User: The target is a PqqD family protein from Deinococcus.

Target sequence: MWEAHPEVLVTDLGDELVLMHTGSSQMFQLNGSGRVVWQALPATTRQIASTLTGAFEVEDSQAERDADTLLADLEAKNLIQRR

Starting minibinder: HMSKKDKKIAKEIEKKIEKLIKMAEAIMGSSQGAGNYIVFKLILKKFKKADEEELKRLIKLLERMKPLFGEDIKKVIEKVIELMKKLL

The predicted pose of the binder on its target:
Amino acid sequence: MWEAHPEVLVTDLGDELVLMHTGSSQMFQLNGSGRVVWQALPATTRQIASTLTGAFEVEDSQAERDADTLLADLEAKNLIQRR
Amino acid sequence: HMSKKDKKIAKEIEKKIEKLIKMAEAIMGSSQGAGNYIVFKLILKKFKKADEEELKRLIKLLERMKPLFGEDIKKVIEKVIELMKKLL
């Protein structure tokens, strides 16, 4: 189960989000699939893959790989954590 | 907001804001975290087309950004906020 990191401050600009990790003073922009995934949190990898399949025209196996890649990137940036 | 003088003043303010945002980008340089650079680019892009509500959202973002940076960039951000408020 993935959740937003507690030190992340979210500013909503409409079609985009700006995430600020207040501990590291780093900012990140999310749009498209990244924004959709963020707004689905807290969620499992499977739930996130299902959300991606529902929002975009991709096959289930591709959505699983995309979810894995996106979540790995967000975790590496310290924006999400395991619950 | 109809007078020729008011329109000229607004355009001058908008040019100052664009210059200040580009100055903040330059101070950061490309060697800082890509995310921080990308967010300044995003602010400039959205500012050029912002309505009143979008401008208020950008001001809120800029207020939250101030404590993340050193004095040079923080002072630039403070001036941008001041100028954006004059456009409201």

Advisor: Every structure and outcome discussed here is a computed prediction, not an experimental measurement.

User: Is the binder's K46R/R57H variant worth synthesizing if my goal is tighter binding?

Advisor: No, it is predicted to bind far worse. In the starting design, our baseline, Lys46 and Arg57 both rest against target Leu13, and Lys46 forms a salt bridge with target Asp15. The variant has no reliable placement on the target, and the effects of its two edits cannot be separated.

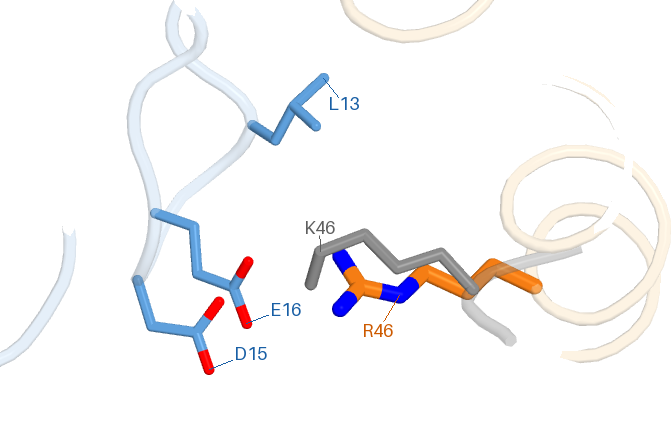
K46R overlaid on the baseline pose, with the old side chain gray, the new one orange and target Leu13, Asp15 and Glu16 blue. Dashes in these pictures mark polar contacts in a single prediction; the description keeps to bonds found in a majority of the models.

User: Would S31P hurt how this binder sticks to the target?

Advisor: Yes, it's predicted to hurt badly. Ser31, in the binder's second helix, has no consistent target contact, yet the proline variant cannot be placed with confidence. Proline restricts the backbone and lacks an amide hydrogen, so it may distort this stretch.

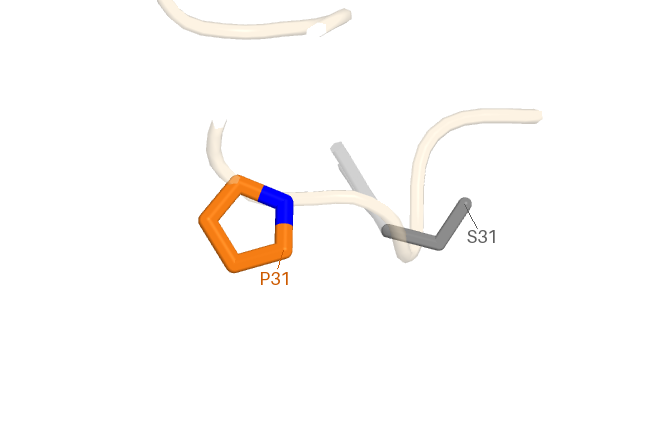
S31P overlaid on the baseline pose, with no target residue near enough to draw.

User: Is V39A/L68P harmful or helpful?

Advisor: Very harmful, according to the prediction. Binder Val39 covers target Val18 and Met27, while binder Leu68 lies against target Met20, Ser25 and Met27. The variant's position is uncertain. Alanine offers less hydrophobic surface and proline may disrupt the third helix, so either could be responsible.

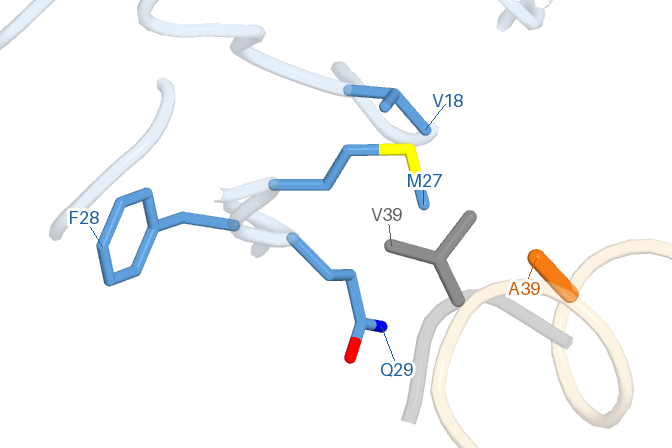
V39A overlaid on the baseline pose, beside target Val18, Met27, Phe28 and Gln29.

User: Is N36Q worth making for tighter binding?

Advisor: No, it is expected to bind far worse. Asn36, in the binder's second helix, hydrogen bonds to the target backbone at Ser25 and Met27 and leans on Met27. Glutamine's extra methylene may spoil that geometry in this design, though there is no dependable pose to check.

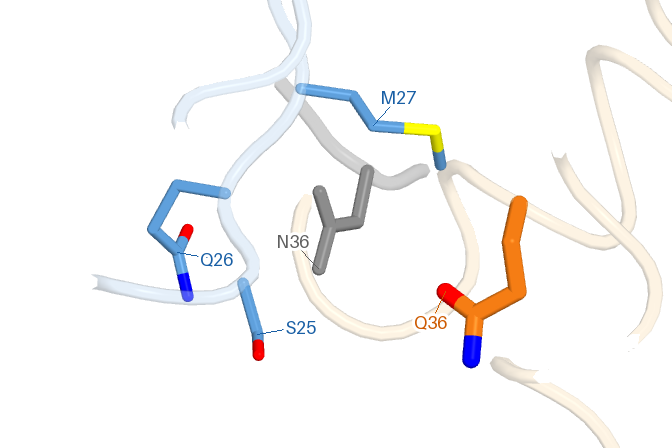
N36Q overlaid on the baseline pose, beside target Ser25, Gln26 and Met27.

User: Would V39L hurt binding?

Advisor: Yes, a large loss is predicted. Val39 projects from the binder's second helix onto target strand residues Val18 and Met27, and no clear binding mode emerges with leucine. Both side chains are hydrophobic, which suggests that length and shape matter here.

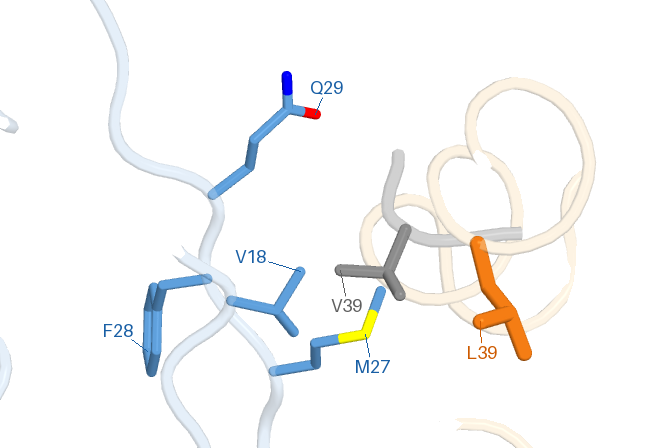
V39L with target Val18, Met27, Phe28 and Gln29.

User: Is F69I harmful or helpful?

Advisor: Neither, apparently: predicted binding is about the same, so the baseline stays. Phe69, in a binder loop, rests on target Met27, which isoleucine only grazes. Binder Leu68 gains contact with target Thr22, while binder Lys46 and Met65 lose their packing on target Leu13 and Met20, respectively. The aromatic ring seems dispensable.

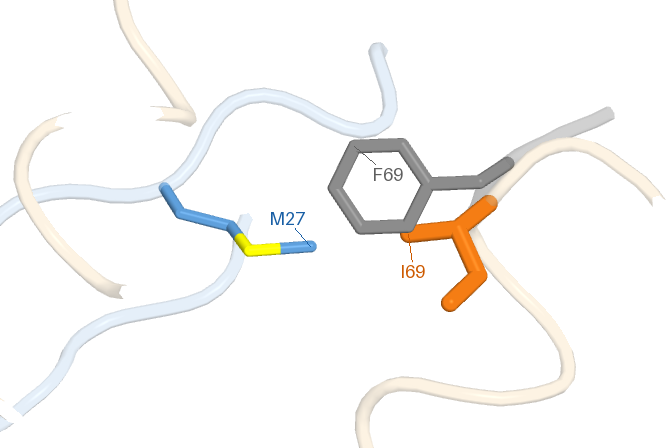
F69I beside target Met27.

User: Is N36Q/E54M worth synthesizing?

Advisor: Yes, it is predicted to bind far better and becomes the baseline. Glu54, in the binder's third helix, has no stable target contact, whereas Met54 reaches target Leu13. Binder Gln36 still touches target Met27 but lacks asparagine's backbone hydrogen bonds. New hydrogen bonds join binder Ser31 to target Gln26, and binder Gln32 and Lys46 to the target backbone at Ser24 and Leu13. Lys46 gives up its salt bridge to target Asp15, and binder Arg57 and Leu61 leave Leu13.

Since N36Q alone fares far worse, E54M makes the difference when Gln36 is present, plausibly by covering Leu13 with a flexible hydrophobic chain. Its effect alone is untested.

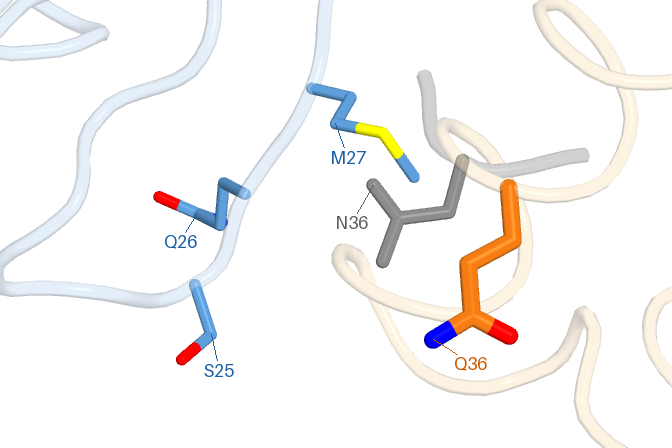
N36Q with target Ser25, Gln26 and Met27.

User: Would L42Y/R57L hurt the binder's grip?

Advisor: Yes, severely, in the prediction. Binder Leu42 sits against target Leu13, Glu16 and Gln29; tyrosine drops Gln29 and adds a hydrogen bond to target Asp15. Binder Arg57 holds target Asp12 through a salt bridge and a backbone hydrogen bond, neither of which a leucine side chain can make. Binder Lys46 also trades target Leu13 and Glu16 for Asp15. Either edit could account for the loss.

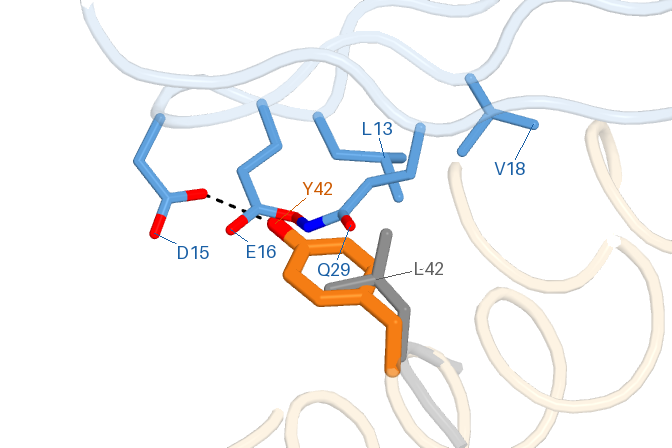
L42Y with target Leu13, Asp15, Glu16, Val18 and Gln29.

User: Is L61F harmful or helpful?

Advisor: Very harmful, as modelled. Leu61, in the binder's third helix, meets target Thr11 and Val18, and so does phenylalanine. Target Met27 gains contact with binder Phe69 and loses binder Leu68. These small shifts don't explain so large a drop.

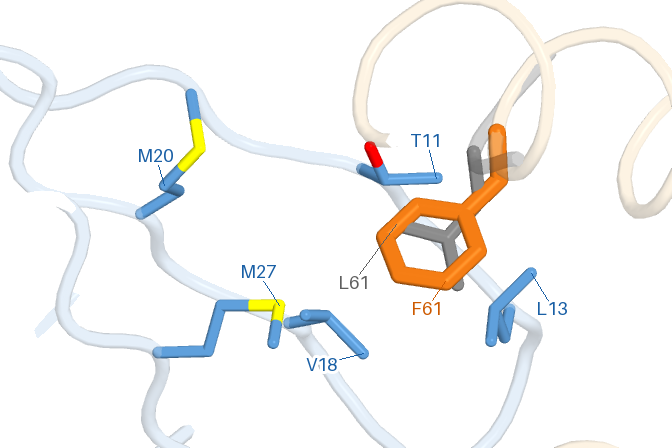
L61F with target Thr11, Leu13, Val18, Met20 and Met27.

User: Is K46E/R64K worth making if I want higher affinity?

Advisor: No, its predicted affinity is far lower. Binder Lys46 contacts target Leu13 and pairs with target Glu16, while binder Arg64 hydrogen bonds to the target's Thr11 and Val10 backbone. The variant has no trustworthy pose. Glutamate may repel the target's acidic loop, and lysine may fail to reproduce arginine's hydrogen bonds, but neither edit is isolated.

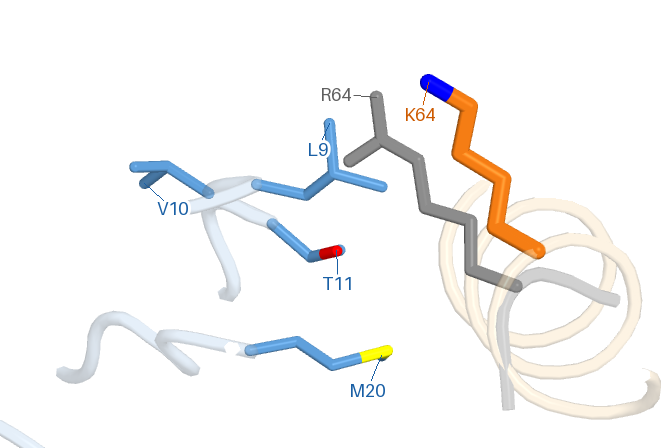
R64K overlaid on the baseline pose, beside target Leu9, Val10, Thr11 and Met20.

User: Would R64I hurt how it sticks?

Advisor: Yes, it's predicted to hurt. Isoleucine at this third-helix position touches target Met20 but gives up arginine's hydrogen bonds to target Val10 and Thr11. Binder Lys46 adds a salt bridge to target Asp15. The new contacts apparently cannot replace those polar links to the target strand.

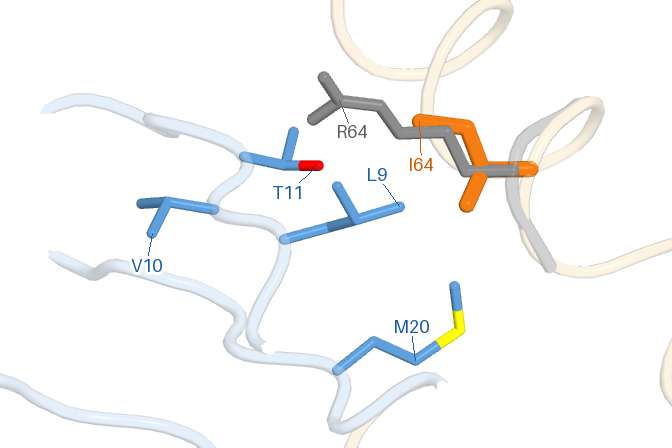
R64I with target Leu9, Val10, Thr11 and Met20.

User: Is K46R/R64M harmful or helpful?

Advisor: Harmful, the prediction says. Binder Arg46 pairs with target Asp15 and Glu16 but loses lysine's hold on target Leu13. Binder Met64 lies against target Leu9 and Met20 without arginine's hydrogen bonds. That echoes R64I, although K46R may also contribute.

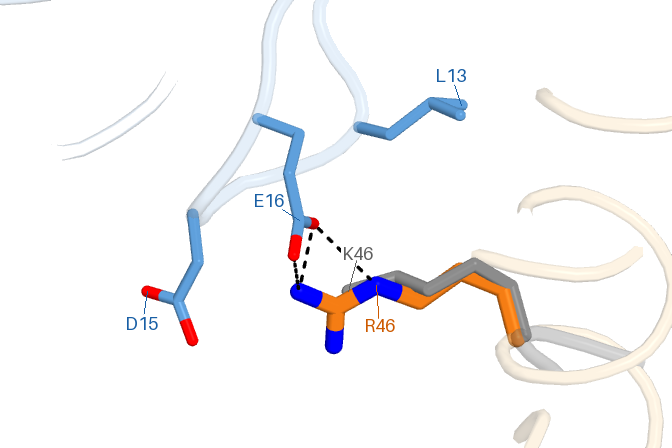
K46R with target Leu13, Asp15 and Glu16.

User: Is V39F worth synthesizing for tighter binding?

Advisor: No, binding is expected to be far weaker. Valine's contacts with target Val18 and Met27 give way to an uncertain pose. As with leucine, the larger side chain probably has too little room.

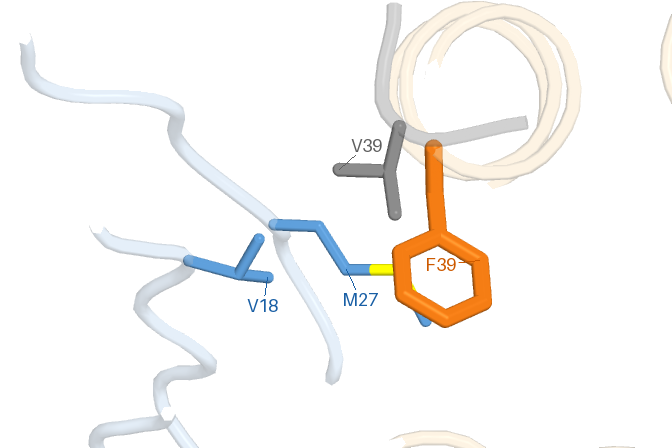
V39F with target Val18 and Met27.

User: Would Q32P/V39I hurt binding?

Advisor: Yes, weaker binding is predicted. Binder Ile39 keeps valine's contacts with target Val18 and Met27, but binder Pro32 loses glutamine's hydrogen bond to the target's Ser24 backbone. Binder Ser31 and Ile38 lose their links to target Gln26 and Gln29, and binder Arg57 its salt bridge to target Asp12, while binder Lys46 gains one to target Asp15. Whether isoleucine alone is tolerated remains open.

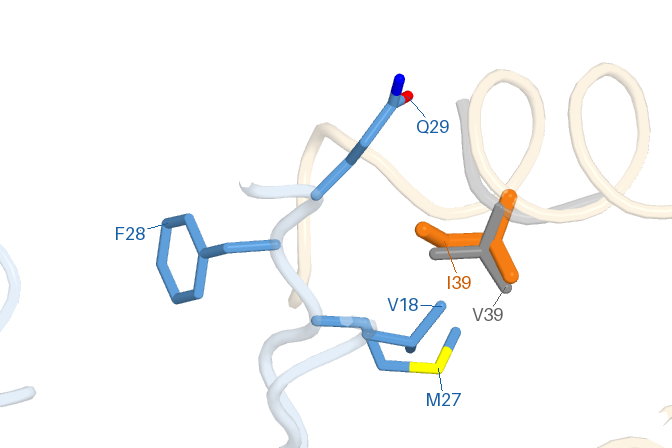
V39I with target Val18, Met27, Phe28 and Gln29.

User: Is L42K/L68A harmful or helpful?

Advisor: Strongly harmful, by the prediction. Binder Lys42 forms a salt bridge with target Glu16 but abandons leucine's contacts with target Leu13 and Gln29. Binder Ala68 loses target Met20 and hardly reaches target Ser25 and Met27. Among other shifts, binder Phe69 settles onto Met27. Both edits remove hydrophobic packing, a plausible shared cause.

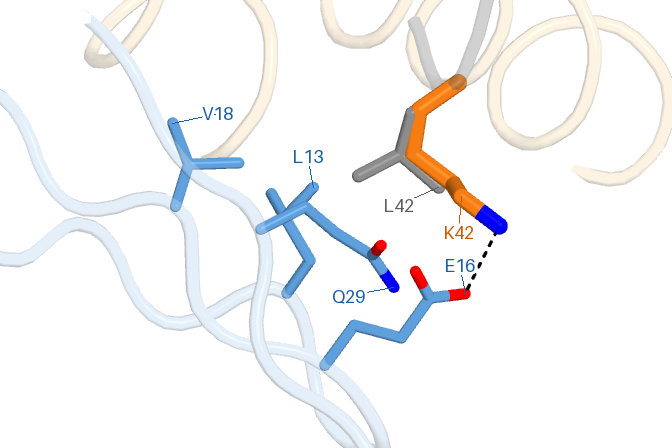
L42K with target Leu13, Glu16, Val18 and Gln29.

User: Is L61Y worth making?

Advisor: No, it is predicted to bind far worse. Leucine fits against target Thr11 and Val18, whereas the tyrosine variant finds no convincing placement. Together with L61F, this suggests that the site accommodates an aromatic ring poorly.

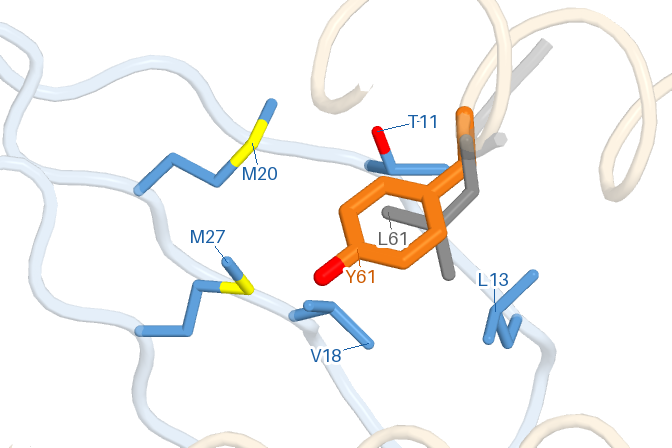
L61Y with target Thr11, Leu13, Val18, Met20 and Met27.

User: Would F69V hurt how the binder sticks?

Advisor: No, it's predicted to help, actually, and it joins N36Q/E54M in the baseline. Binder Phe69 only brushes target Met27 in this background, as does valine, while binder Leu61 gains contact with target Met20. A smaller loop residue may let the third helix settle differently. That is tentative, since F69I makes no real difference in the starting design.

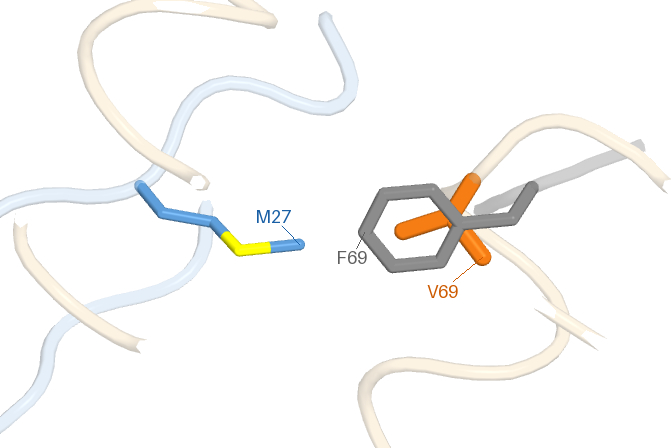
F69V beside target Met27.

User: Is G35P harmful or helpful?

Advisor: Very harmful, as computed. Gly35, in the binder's second helix, scarcely meets target Met27. Proline packs against it, but binder Ser31 loses its hydrogen bond to target Gln26, and binder Gln32 lets go of target Ser24 and Ser25. Proline may bend the helix and displace these neighbours.

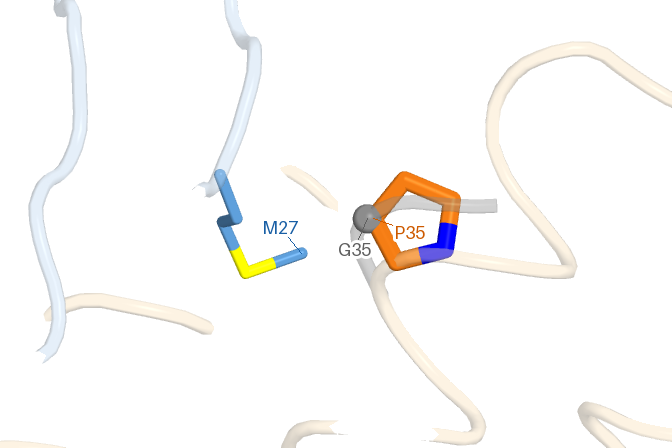
G35P beside target Met27.

User: Is G35F/Q36I worth synthesizing for tighter binding?

Advisor: No, it is expected to bind far worse. Binder Phe35 adds packing on target Met27 and Phe28, but binder Ile36 retains little of glutamine's contact with Met27. Binder Gln32 loses target Ser24 and Ser25, and binder Val39 loses target Val18, though binder Lys46 gains target Asp15. Added bulk may shift the helix, but neither edit can be singled out.

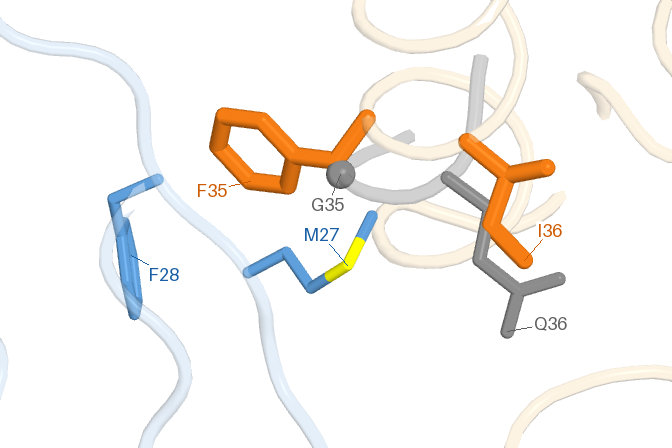
G35F/Q36I with target Met27 and Phe28.

User: Which design ranks best overall?

Advisor: The N36Q/E54M/F69V variant does. It is predicted to bind far better than the start, and its interface is modelled with confidence.

Final sequence: HMSKKDKKIAKEIEKKIEKLIKMAEAIMGSSQGAGQYIVFKLILKKFKKADEEMLKRLIKLLERMKPLVGEDIKKVIEKVIELMKKLL

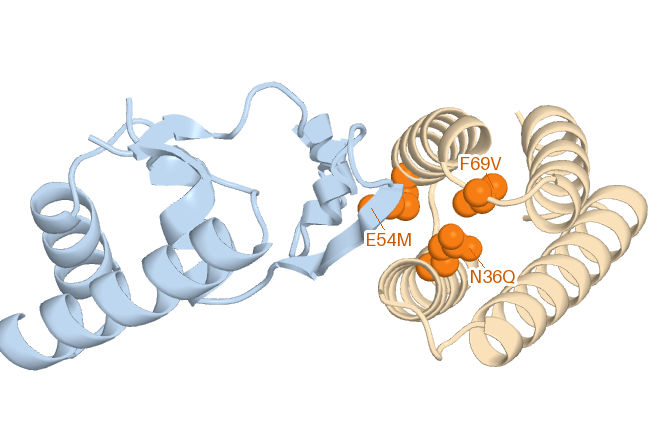
The final complex, with the target pale blue, the binder pale orange and the N36Q/E54M/F69V side chains as orange spheres.

User: What does this target want from a binder?

Advisor: The predictions favor two helices that cover the target's hydrophobic residues with closely fitting, nonaromatic side chains. Binder Val39, Leu61, Met65 and Leu68 cover the strand patch formed by target Val18, Met20 and Met27. Binder Leu42, Met54 and Leu58 gather around the target's loop residue Leu13, and binder Ile38 meets target Gln29. In the binder, Gln36 is favored alongside Met54 but not alone, and valine is preferred to phenylalanine at position 69.

Around that core, the predictions favor specific polar partners. Binder Arg64 hydrogen bonds to target Val10 and Thr11, and binder Ser31 and Gln32 to target Gln26 and Ser24. Positive charges complement the target's acids, with binder Arg57 at Asp12 and binder Lys45 and Lys46 at Glu16.

On the binder, the predictions argue against leucine or phenylalanine at 39, aromatic rings at 61, hydrophobic replacements for Arg64 and proline in the contacting helices. Changes at 42, 46, 57 and 68 also look unfavorable, though that evidence comes only from paired edits.